Designing a nanobody against methylmalonyl-CoA mutase

Target, from the large subunit of bacterial methylmalonyl-CoA mutase: MTFNQPPPYSPRVVMAKTSLDGHWRGITIVEHALREAGFEIVLLGMATRDEIMSAVIQEDPDLVGLNVGGRLDLVLSLVDEIAKLESPPPVIVGGIITPSAKRTLEALGVDAFPPGSKLTSIVEAAKRLTNFN

Starting nanobody, numbered sequentially along the chain: QVQLQESGGGLVQAGGSLRLSCAASGTLSNIILMGWYRQAPGKEREFVATIFSSGRKAYADSVKGRFTISRDNAKNTVYLQMNSLKPEDTAVYYCAVIILSSRPTSDDNIYWGQGTQVTVSS

Backbone model:
């Protein structure tokens, strides 16, 4: 008896901006790199805290990617709220991130990618955090 | 504007205990977390422990099981109980508060205390 192979699994990533700044090109470049690596992307663009949380609950993603522009407070509020979920997805953060903010995020288990970070490093982190090859 | 005052540092032998306190004053609405960081000579400042306004706590792996963070909401004071101290815990310990701002800024909205020295002798 033979049966069909299961379809290839594509981890799902919810991506959003928490900032009012105009750094949309950086998030779309990351989105494109992740799609080429085999990830399924739900891109919210610029979204409120409540919209991001609704999308995380609704989509049940394997990873959440946030683009921040000086709003560490909003990112930490989201990280805390996501951590309360029964099966919380890992979070990565990119954008304008001071060295102090990077150390804070990483100490809380959030991978942080300031400007100038390599796309390959971001893709590698996403693969590691989702156990995807 | 937020003012932070740490206390409770000092010299202690390895295996000993210390309790740090951080009293917060000023405009304290919308606190997301209060926490402790430390900086040893020649090293970067590192996360130690935090308590979110929700009550959820997080610790650096190097201090789990030895350090306990707690908060007295009535006094707006956060505490760090440090047990089984090791020489590698020697550092200046900083209190930090992060507040959710209604106005966008580029400053990360982190407020720091002046630090308290902890020295653990072998």
């Amino acid at each position: 008896m033979t049966f069909n192979q299961p379809p290839p699994y594509s981890p799902r990533v919810v991506m959003a901006k928490t900032s009012l700044d105009g750094h949309w090109r950086g998030i779309t470049i990351v989105e494109h790199a992740l799609r080429e690596a085999g990830f399924e992307i739900v891109l919210l663009g610029m979204a409120t805290r409540d919209e991001i949380m609704s999308a995380v609950i609704q989509e049940d993603p394997d990873l959440v990617g946030l683009n921040v522009g000086g709003r560490l407070d909003l990112v930490l509020s989201l990280v805390d709220e996501i951590a309360k979920l029964e099966s919380p997805p890992p979070v990565i953060v990119g954008g304008i991130i001071t060295p102090s903010a990077k150390r804070t995020l990483e100490a809380l288990g959030v991978d942080a990618f300031p400007p100038g970070s390599k796309l390959t490093s971001i893709v590698e982190a996403a693969k590691r955090l989702t156990n995807f090859n | 504007q937020v003012q932070l005052q740490e206390s409770g540092g000092g010299l202690v032998q390895a295996g000993g205990s210390l309790r740090l306190s951080c009293a917060a004053s000023g405009t304290l609405s919308n606190i997301i977390l209060m926490g402790w960081y430390r900086q040893a000579p020649g090293k970067e400042r590192e996360f130690v422990a935090t308590i979110f306004s929700s009550g959820r706590k997080a610790y650096a792996d190097s201090v789990k099981g030895r350090f306990t963070i707690s908060r007295d909401n009535a006094k707006n004071t956060v505490y760090l109980q440090m047990n089984s101290l090791k020489p590698e815990d020697t550092a200046v310990y900083y209190c930090a508060v992060i507040i959710l701002s209604s106005r966008p800024t580029s400053d990360d909205n982190i407020y720091w205390g002046q630090g308290t020295q902890v020295t653990v002798s072998s």

All structures and outcomes were predicted by computation, and none was measured in an experiment.

Round 1. T50E+A58N caused a large predicted loss against the starting design, which remained the parent sequence. In the binder's CDR2, Thr50 and Ala58 had grazed target Leu108, whereas the variant could not be placed reliably on the target. A charge and an amide probably suited this hydrophobic spot poorly, though their effects were not separated.

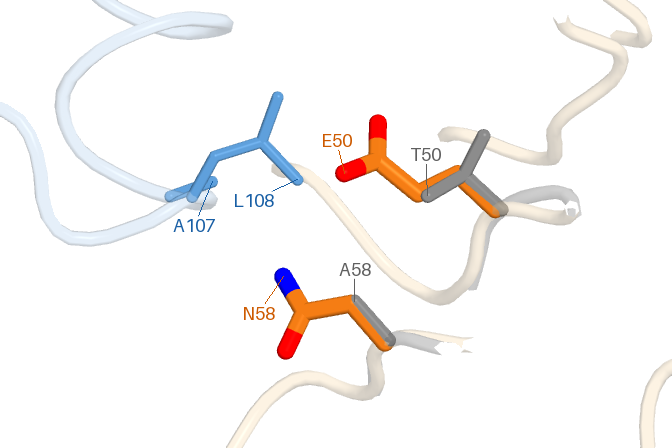
T50E+A58N laid onto the parent's pose near target Ala107 and Leu108, with old side chains gray, new ones orange and target residues blue. The close-ups each come from a single predicted structure, whose polar contacts are dashed; the text follows the consensus of the predictions, so the two can differ.

Round 2. With L100Q, predicted binding was weaker. Leu100 in CDR3 had rested against target Asp73 and Leu74, and glutamine left the binding geometry uncertain. A polar amide was probably a poor replacement for leucine's nonpolar surface.

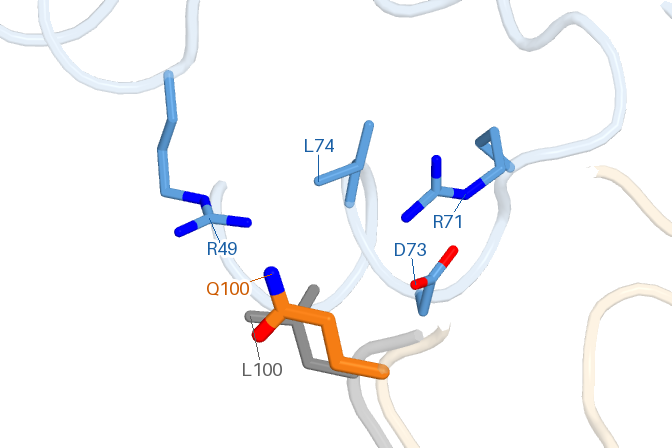
L100Q with target Arg49, Arg71, Asp73 and Leu74.

Round 3. I32P+R56K made predicted binding much weaker. Ile32 in CDR1 had lain against target Asp73, Leu76 and Ser77, while Arg56 in CDR2 had formed a salt bridge with target Asp80 and touched Ala83. No dependable complex emerged. Lysine kept the charge, so proline's restriction of the backbone was a plausible but unproven cause.

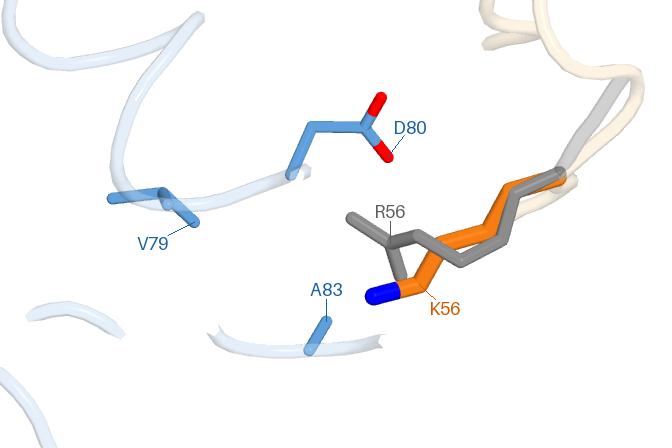
R56K laid onto the parent's pose near target Val79, Asp80 and Ala83.

Round 4. I32T+L100Y gave a predicted loss. Both substitutions put a hydroxyl where an aliphatic binder side chain had met the target helix around Asp73. That may have spoiled the packing, but the variant's placement was too uncertain to tell.

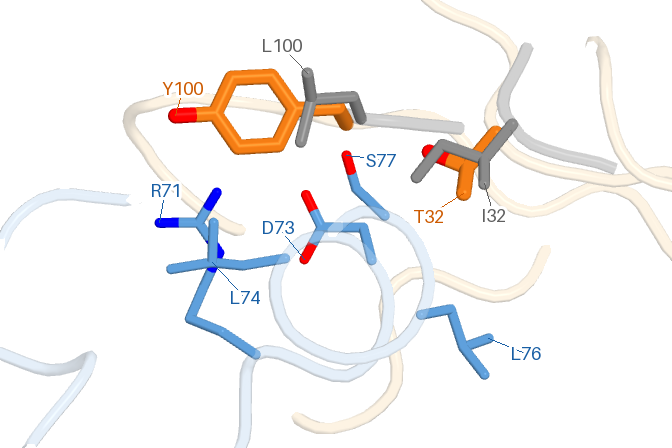
I32T+L100Y with target Arg71, Asp73, Leu74, Leu76 and Ser77.

Round 5. L33W weakened predicted binding. Leu33 in CDR1 had only brushed target Leu76, and tryptophan yielded no well-defined complex. A light contact need not mean spare room, and the indole ring may have been too bulky.

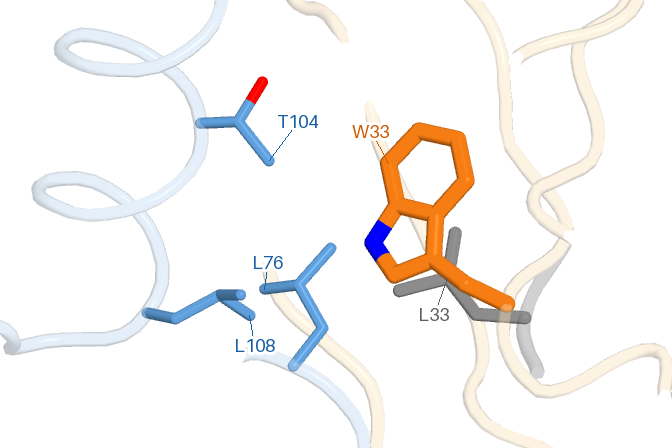
L33W with target Leu76, Thr104 and Leu108.

Round 6. S101Q+D108Y brought a large predicted loss. In CDR3, Ser101 had made backbone hydrogen bonds to target Arg71 and Asp73, while Asp108 had contacted target Leu72 and hydrogen-bonded to Thr98. The larger side chains may have disrupted the loop's fit, although no reliable arrangement was available to confirm this.

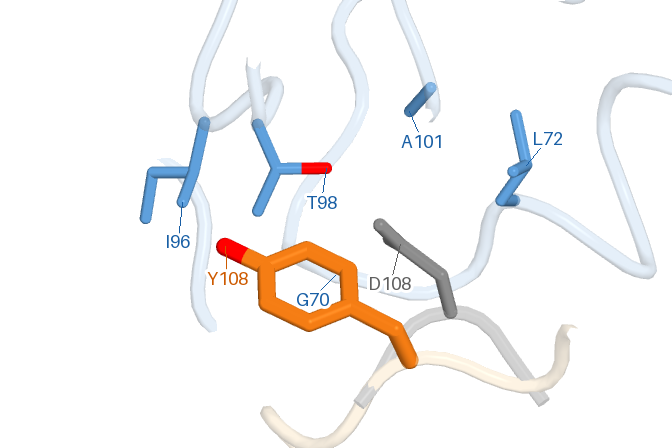
D108Y with target Gly70, Leu72, Ile96, Thr98 and Ala101.

Round 7. I99F+D108N+I110V left predicted binding about the same, and the parent sequence was kept. Binder Phe99 skimmed target Asp73, as isoleucine had. Binder positions 108 and 110 lost their steady contacts, including those with target Leu72, while binder Arg103 gained a backbone hydrogen bond to target Arg71. The lost contacts were apparently either dispensable or compensated.

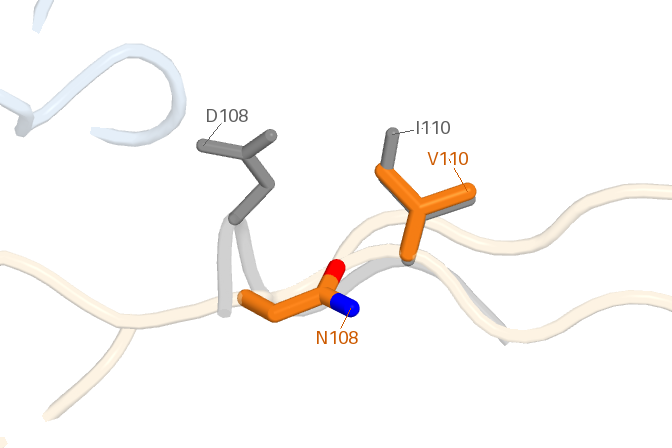
D108N+I110V, with the old binder laid onto the new pose and no target residue close enough to draw.

Round 8. After I32F+L100F+S106V, predicted binding was much weaker. Binder Ile32 and Leu100 had both met the target helix, whereas Ser106 had no lasting contact. The variant could not be positioned with confidence. Aromatic rings may have fitted poorly despite being hydrophobic, but no substitution could be blamed individually.

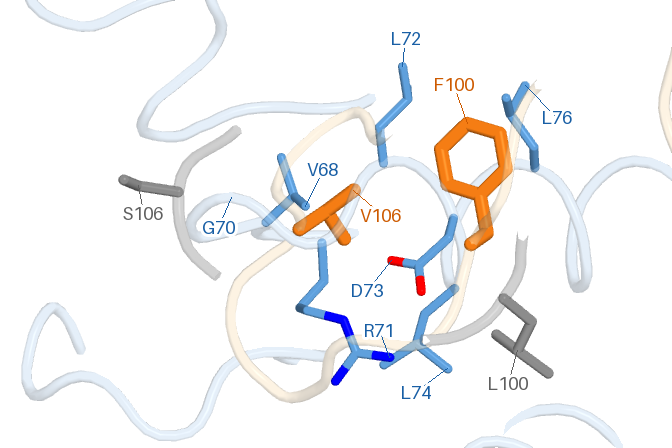
L100F+S106V laid onto the parent's pose near target Gly70, Arg71, Leu72, Asp73 and Leu74.

Round 9. F52L+R56L+I99L produced a predicted gain and became the parent sequence. Binder Leu52 kept phenylalanine's contact with target Asp80 and also reached Leu108. Binder Leu56 gave up the salt bridge and the contact with target Ala83 to settle on the same Leu108, while binder Leu99 still only grazed target Asp73. Elsewhere, binder Leu33 packed against target Leu76, binder Ser53 and Ser54 gained hydrogen bonds to target Asp80, and binder Ile32 lost contact with target Asp73. Covering a hydrophobic patch while giving the aspartate other partners plausibly outweighed the lost salt bridge, though the credit belonged to the set.

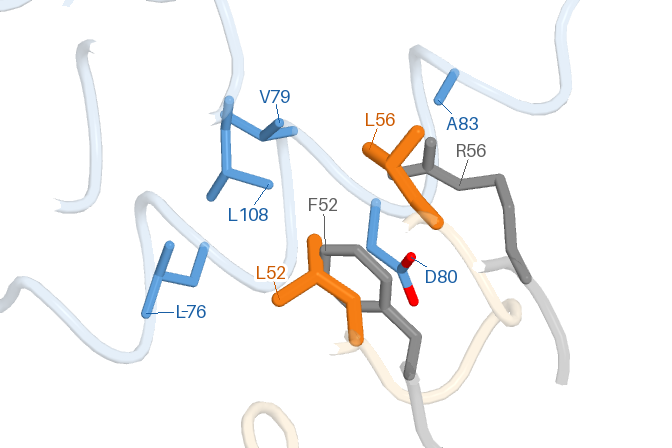
F52L+R56L with target Leu76, Val79, Asp80, Ala83 and Leu108.

Round 10. S53I+L99Y made no clear difference to predicted binding and was not kept. Binder Ile53 exchanged serine's hydrogen bond to target Asp80 for a glancing contact, and binder Tyr99 stayed marginal to target Asp73. Binder Thr50 gained packing against target Leu108. The serine's hydrogen bond therefore seemed inessential.

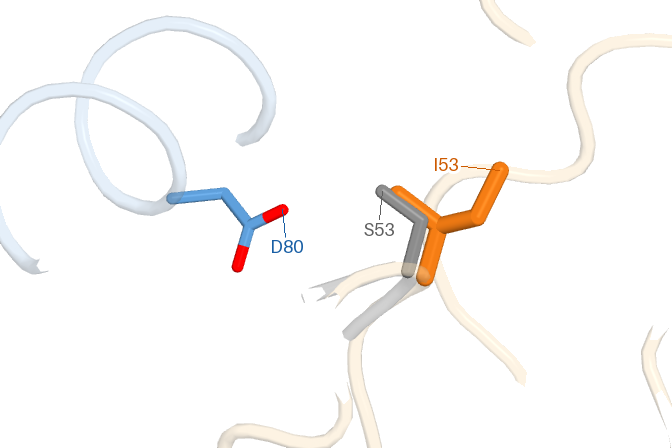
S53I with target Asp80.

Round 11. I98Q+P104L+S106I led to weaker predicted binding. Ile98 in CDR3 had packed against target Asp73 and Leu76, which glutamine only brushed. Binder Leu104 remained peripheral, while binder Ile106, Ile32 and Arg103 gained contacts with target Gly70, Asp73 and Arg71, respectively. The loss of nonpolar packing at position 98 may have outweighed these additions, but it was not tested alone.

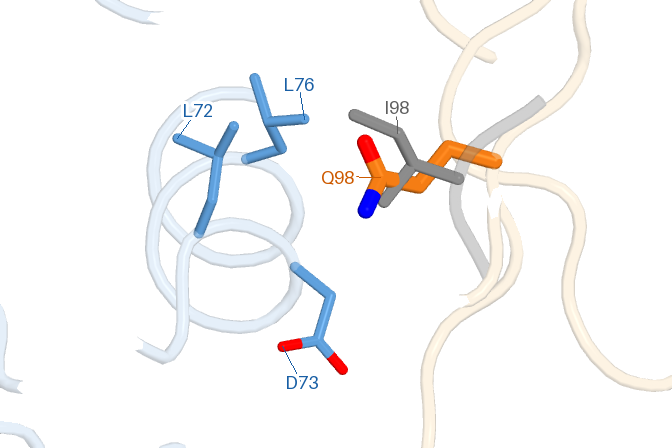
I98Q with target Leu72, Asp73 and Leu76.

Round 12. With S101N, predicted binding was essentially unchanged, so serine stayed. Binder Asn101 preserved the backbone hydrogen bonds to target Arg71 and Asp73, which probably explained the tolerance, since such bonds can survive a change of side chain. New contacts from binder Thr50 to target Leu108 and binder Arg103 to target Arg71 brought no evident benefit.

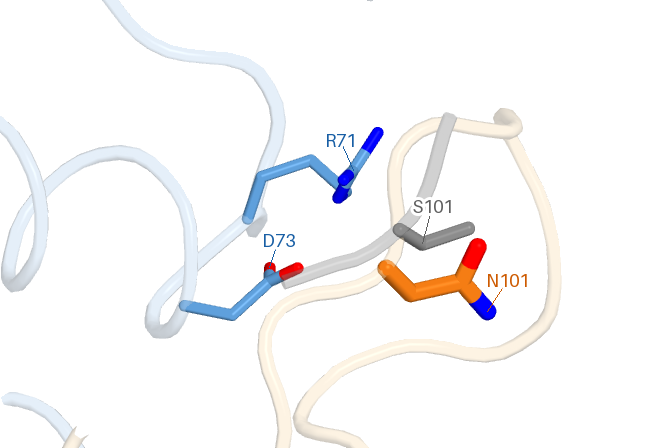
S101N with target Arg71 and Asp73.

Round 13. S53P+I110L strengthened predicted binding, and both substitutions were carried forward. Binder Pro53 packed against target Asp80 in place of serine's hydrogen bond, and binder Thr50 gained contact with target Leu108. Binder position 110 had no steady contact in either parent or variant. Proline may have helped by holding CDR2 in a suitable shape.

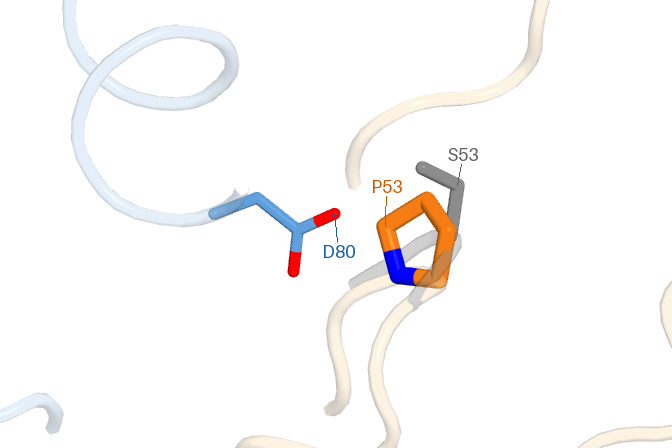
S53P with target Asp80.

Round 14. The reversion P53S gave a predicted loss. Binder Ser53 recovered its hydrogen bond to target Asp80, which binder Ile32 now also touched. Because binder Leu110 stayed in place, this round isolated the benefit of proline, whose rigidity or packing was apparently worth more than the hydrogen bond.

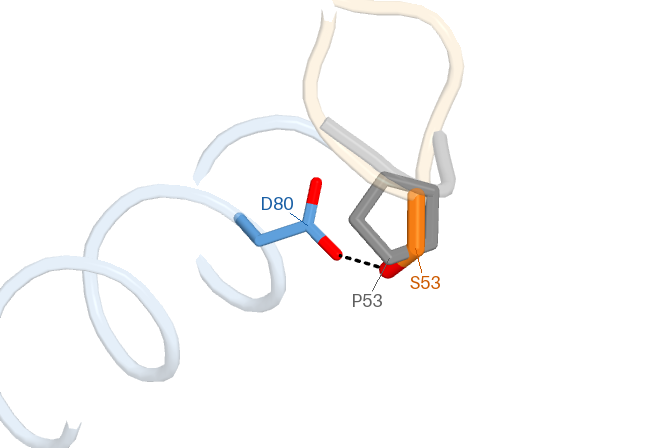
P53S with target Asp80.

Round 15. S54H was about neutral for predicted binding and was not adopted. Like serine, binder His54 hydrogen-bonded to target Asp80 and lay against Lys84. It added packing against target Asp80, while binder Leu100 lost contact with target Ser77. Preserving the hydrogen bonds may have mattered more than side-chain size.

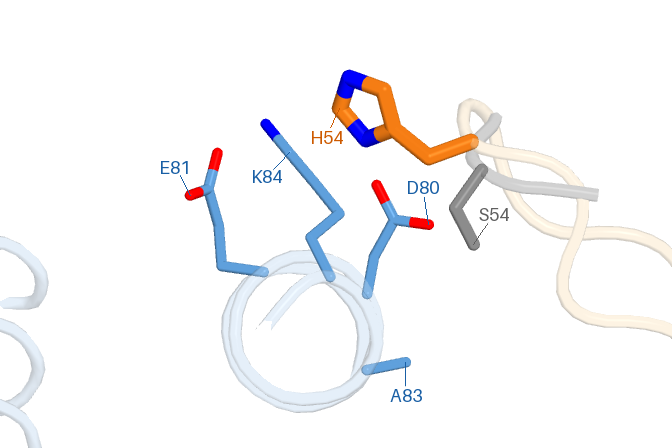
S54H with target Asp80, Glu81, Ala83 and Lys84.

Round 16. A58G yielded a predicted gain and entered the parent sequence. Binder Ala58 had by now packed against target Ala107 and Leu108, which glycine scarcely reached, and binder Leu56 gained contact with target Ala83. Removing the methyl group may have let CDR2 settle more favorably, although the contacts at position 58 alone did not explain the gain.

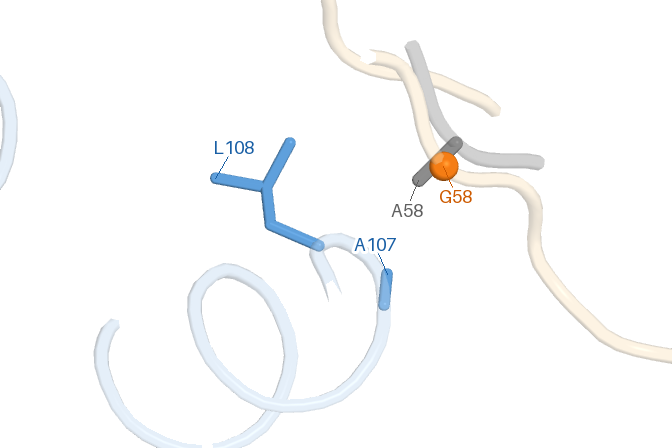
A58G with target Ala107 and Leu108.

Round 17. L99V left predicted binding much as it was, and leucine was retained. Both binder side chains only skimmed target Asp73, although binder Ile98 gained packing against target Leu76. This fitted a minor role for position 99, where no residue tried had made a substantial contact.

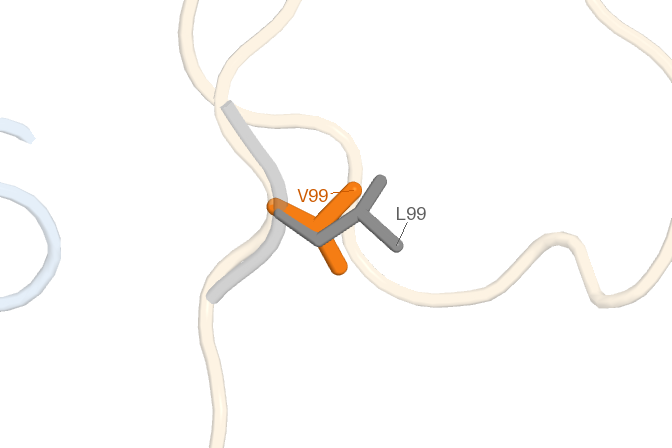
L99V, with no target residue close enough to draw.

Round 18. L56I+L100Q resulted in weaker predicted binding. Binder Ile56 kept leucine's contacts with target Ala83 and Leu108. Binder Leu100 had packed against target Asp73, Leu74 and Ser77, whereas glutamine merely grazed Arg49, Asp73 and Ser77. A new contact between binder Ile98 and target Leu72 did not compensate. L100Q was the likelier cause, given its effect alone in round 2.

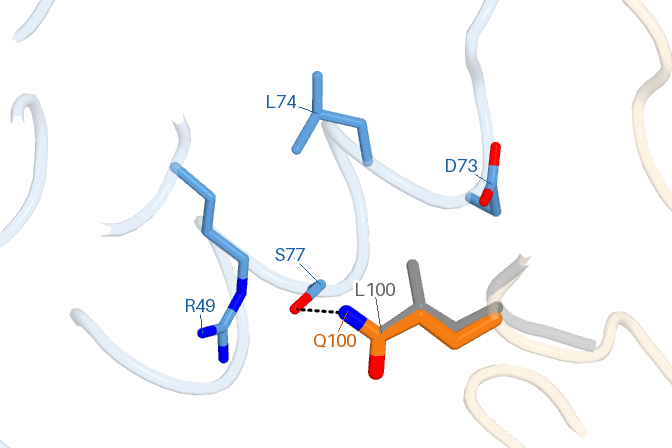
L100Q with target Arg49, Asp73, Leu74 and Ser77.

The best design came from round 16 and carried F52L+S53P+R56L+A58G+I99L+I110L. Its predicted binding was much stronger than that of the starting nanobody, and its interface was modelled with confidence.

Final sequence: QVQLQESGGGLVQAGGSLRLSCAASGTLSNIILMGWYRQAPGKEREFVATILPSGLKGYADSVKGRFTISRDNAKNTVYLQMNSLKPEDTAVYYCAVILLSSRPTSDDNLYWGQGTQVTVSS

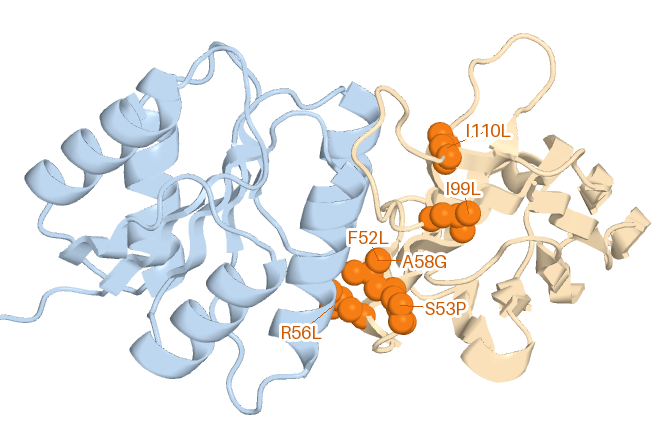
The final complex, with the target pale blue, the binder pale orange and side chains that differ from the start as orange spheres.

Overall, the predictions favored aliphatic side chains against the target's helices. In CDR2, Leu52 and Leu56 joined Thr50 around target Leu108, with proline preferred at binder position 53 and glycine at 58. Target Asp80 was well served without the original salt bridge, taking hydrogen bonds from serine or histidine at binder position 54. In CDR1, Ile32 and Leu33 covered target Leu76. In CDR3, Ile98 and Leu100 packed around target Asp73, while serine or asparagine at binder position 101 supported backbone hydrogen bonds to target Arg71 and Asp73. Framework Tyr37 hydrogen-bonded to target Thr104, and framework Phe47 rested on target Ala107.

In the binder, the predictions disfavored glutamine at 100, tryptophan at 33 and a return to serine at 53. Less certainly, because these came only in combinations, they argued against replacing Ile32, an aromatic ring at 100, glutamine at 98, and the pairs T50E+A58N and S101Q+D108Y.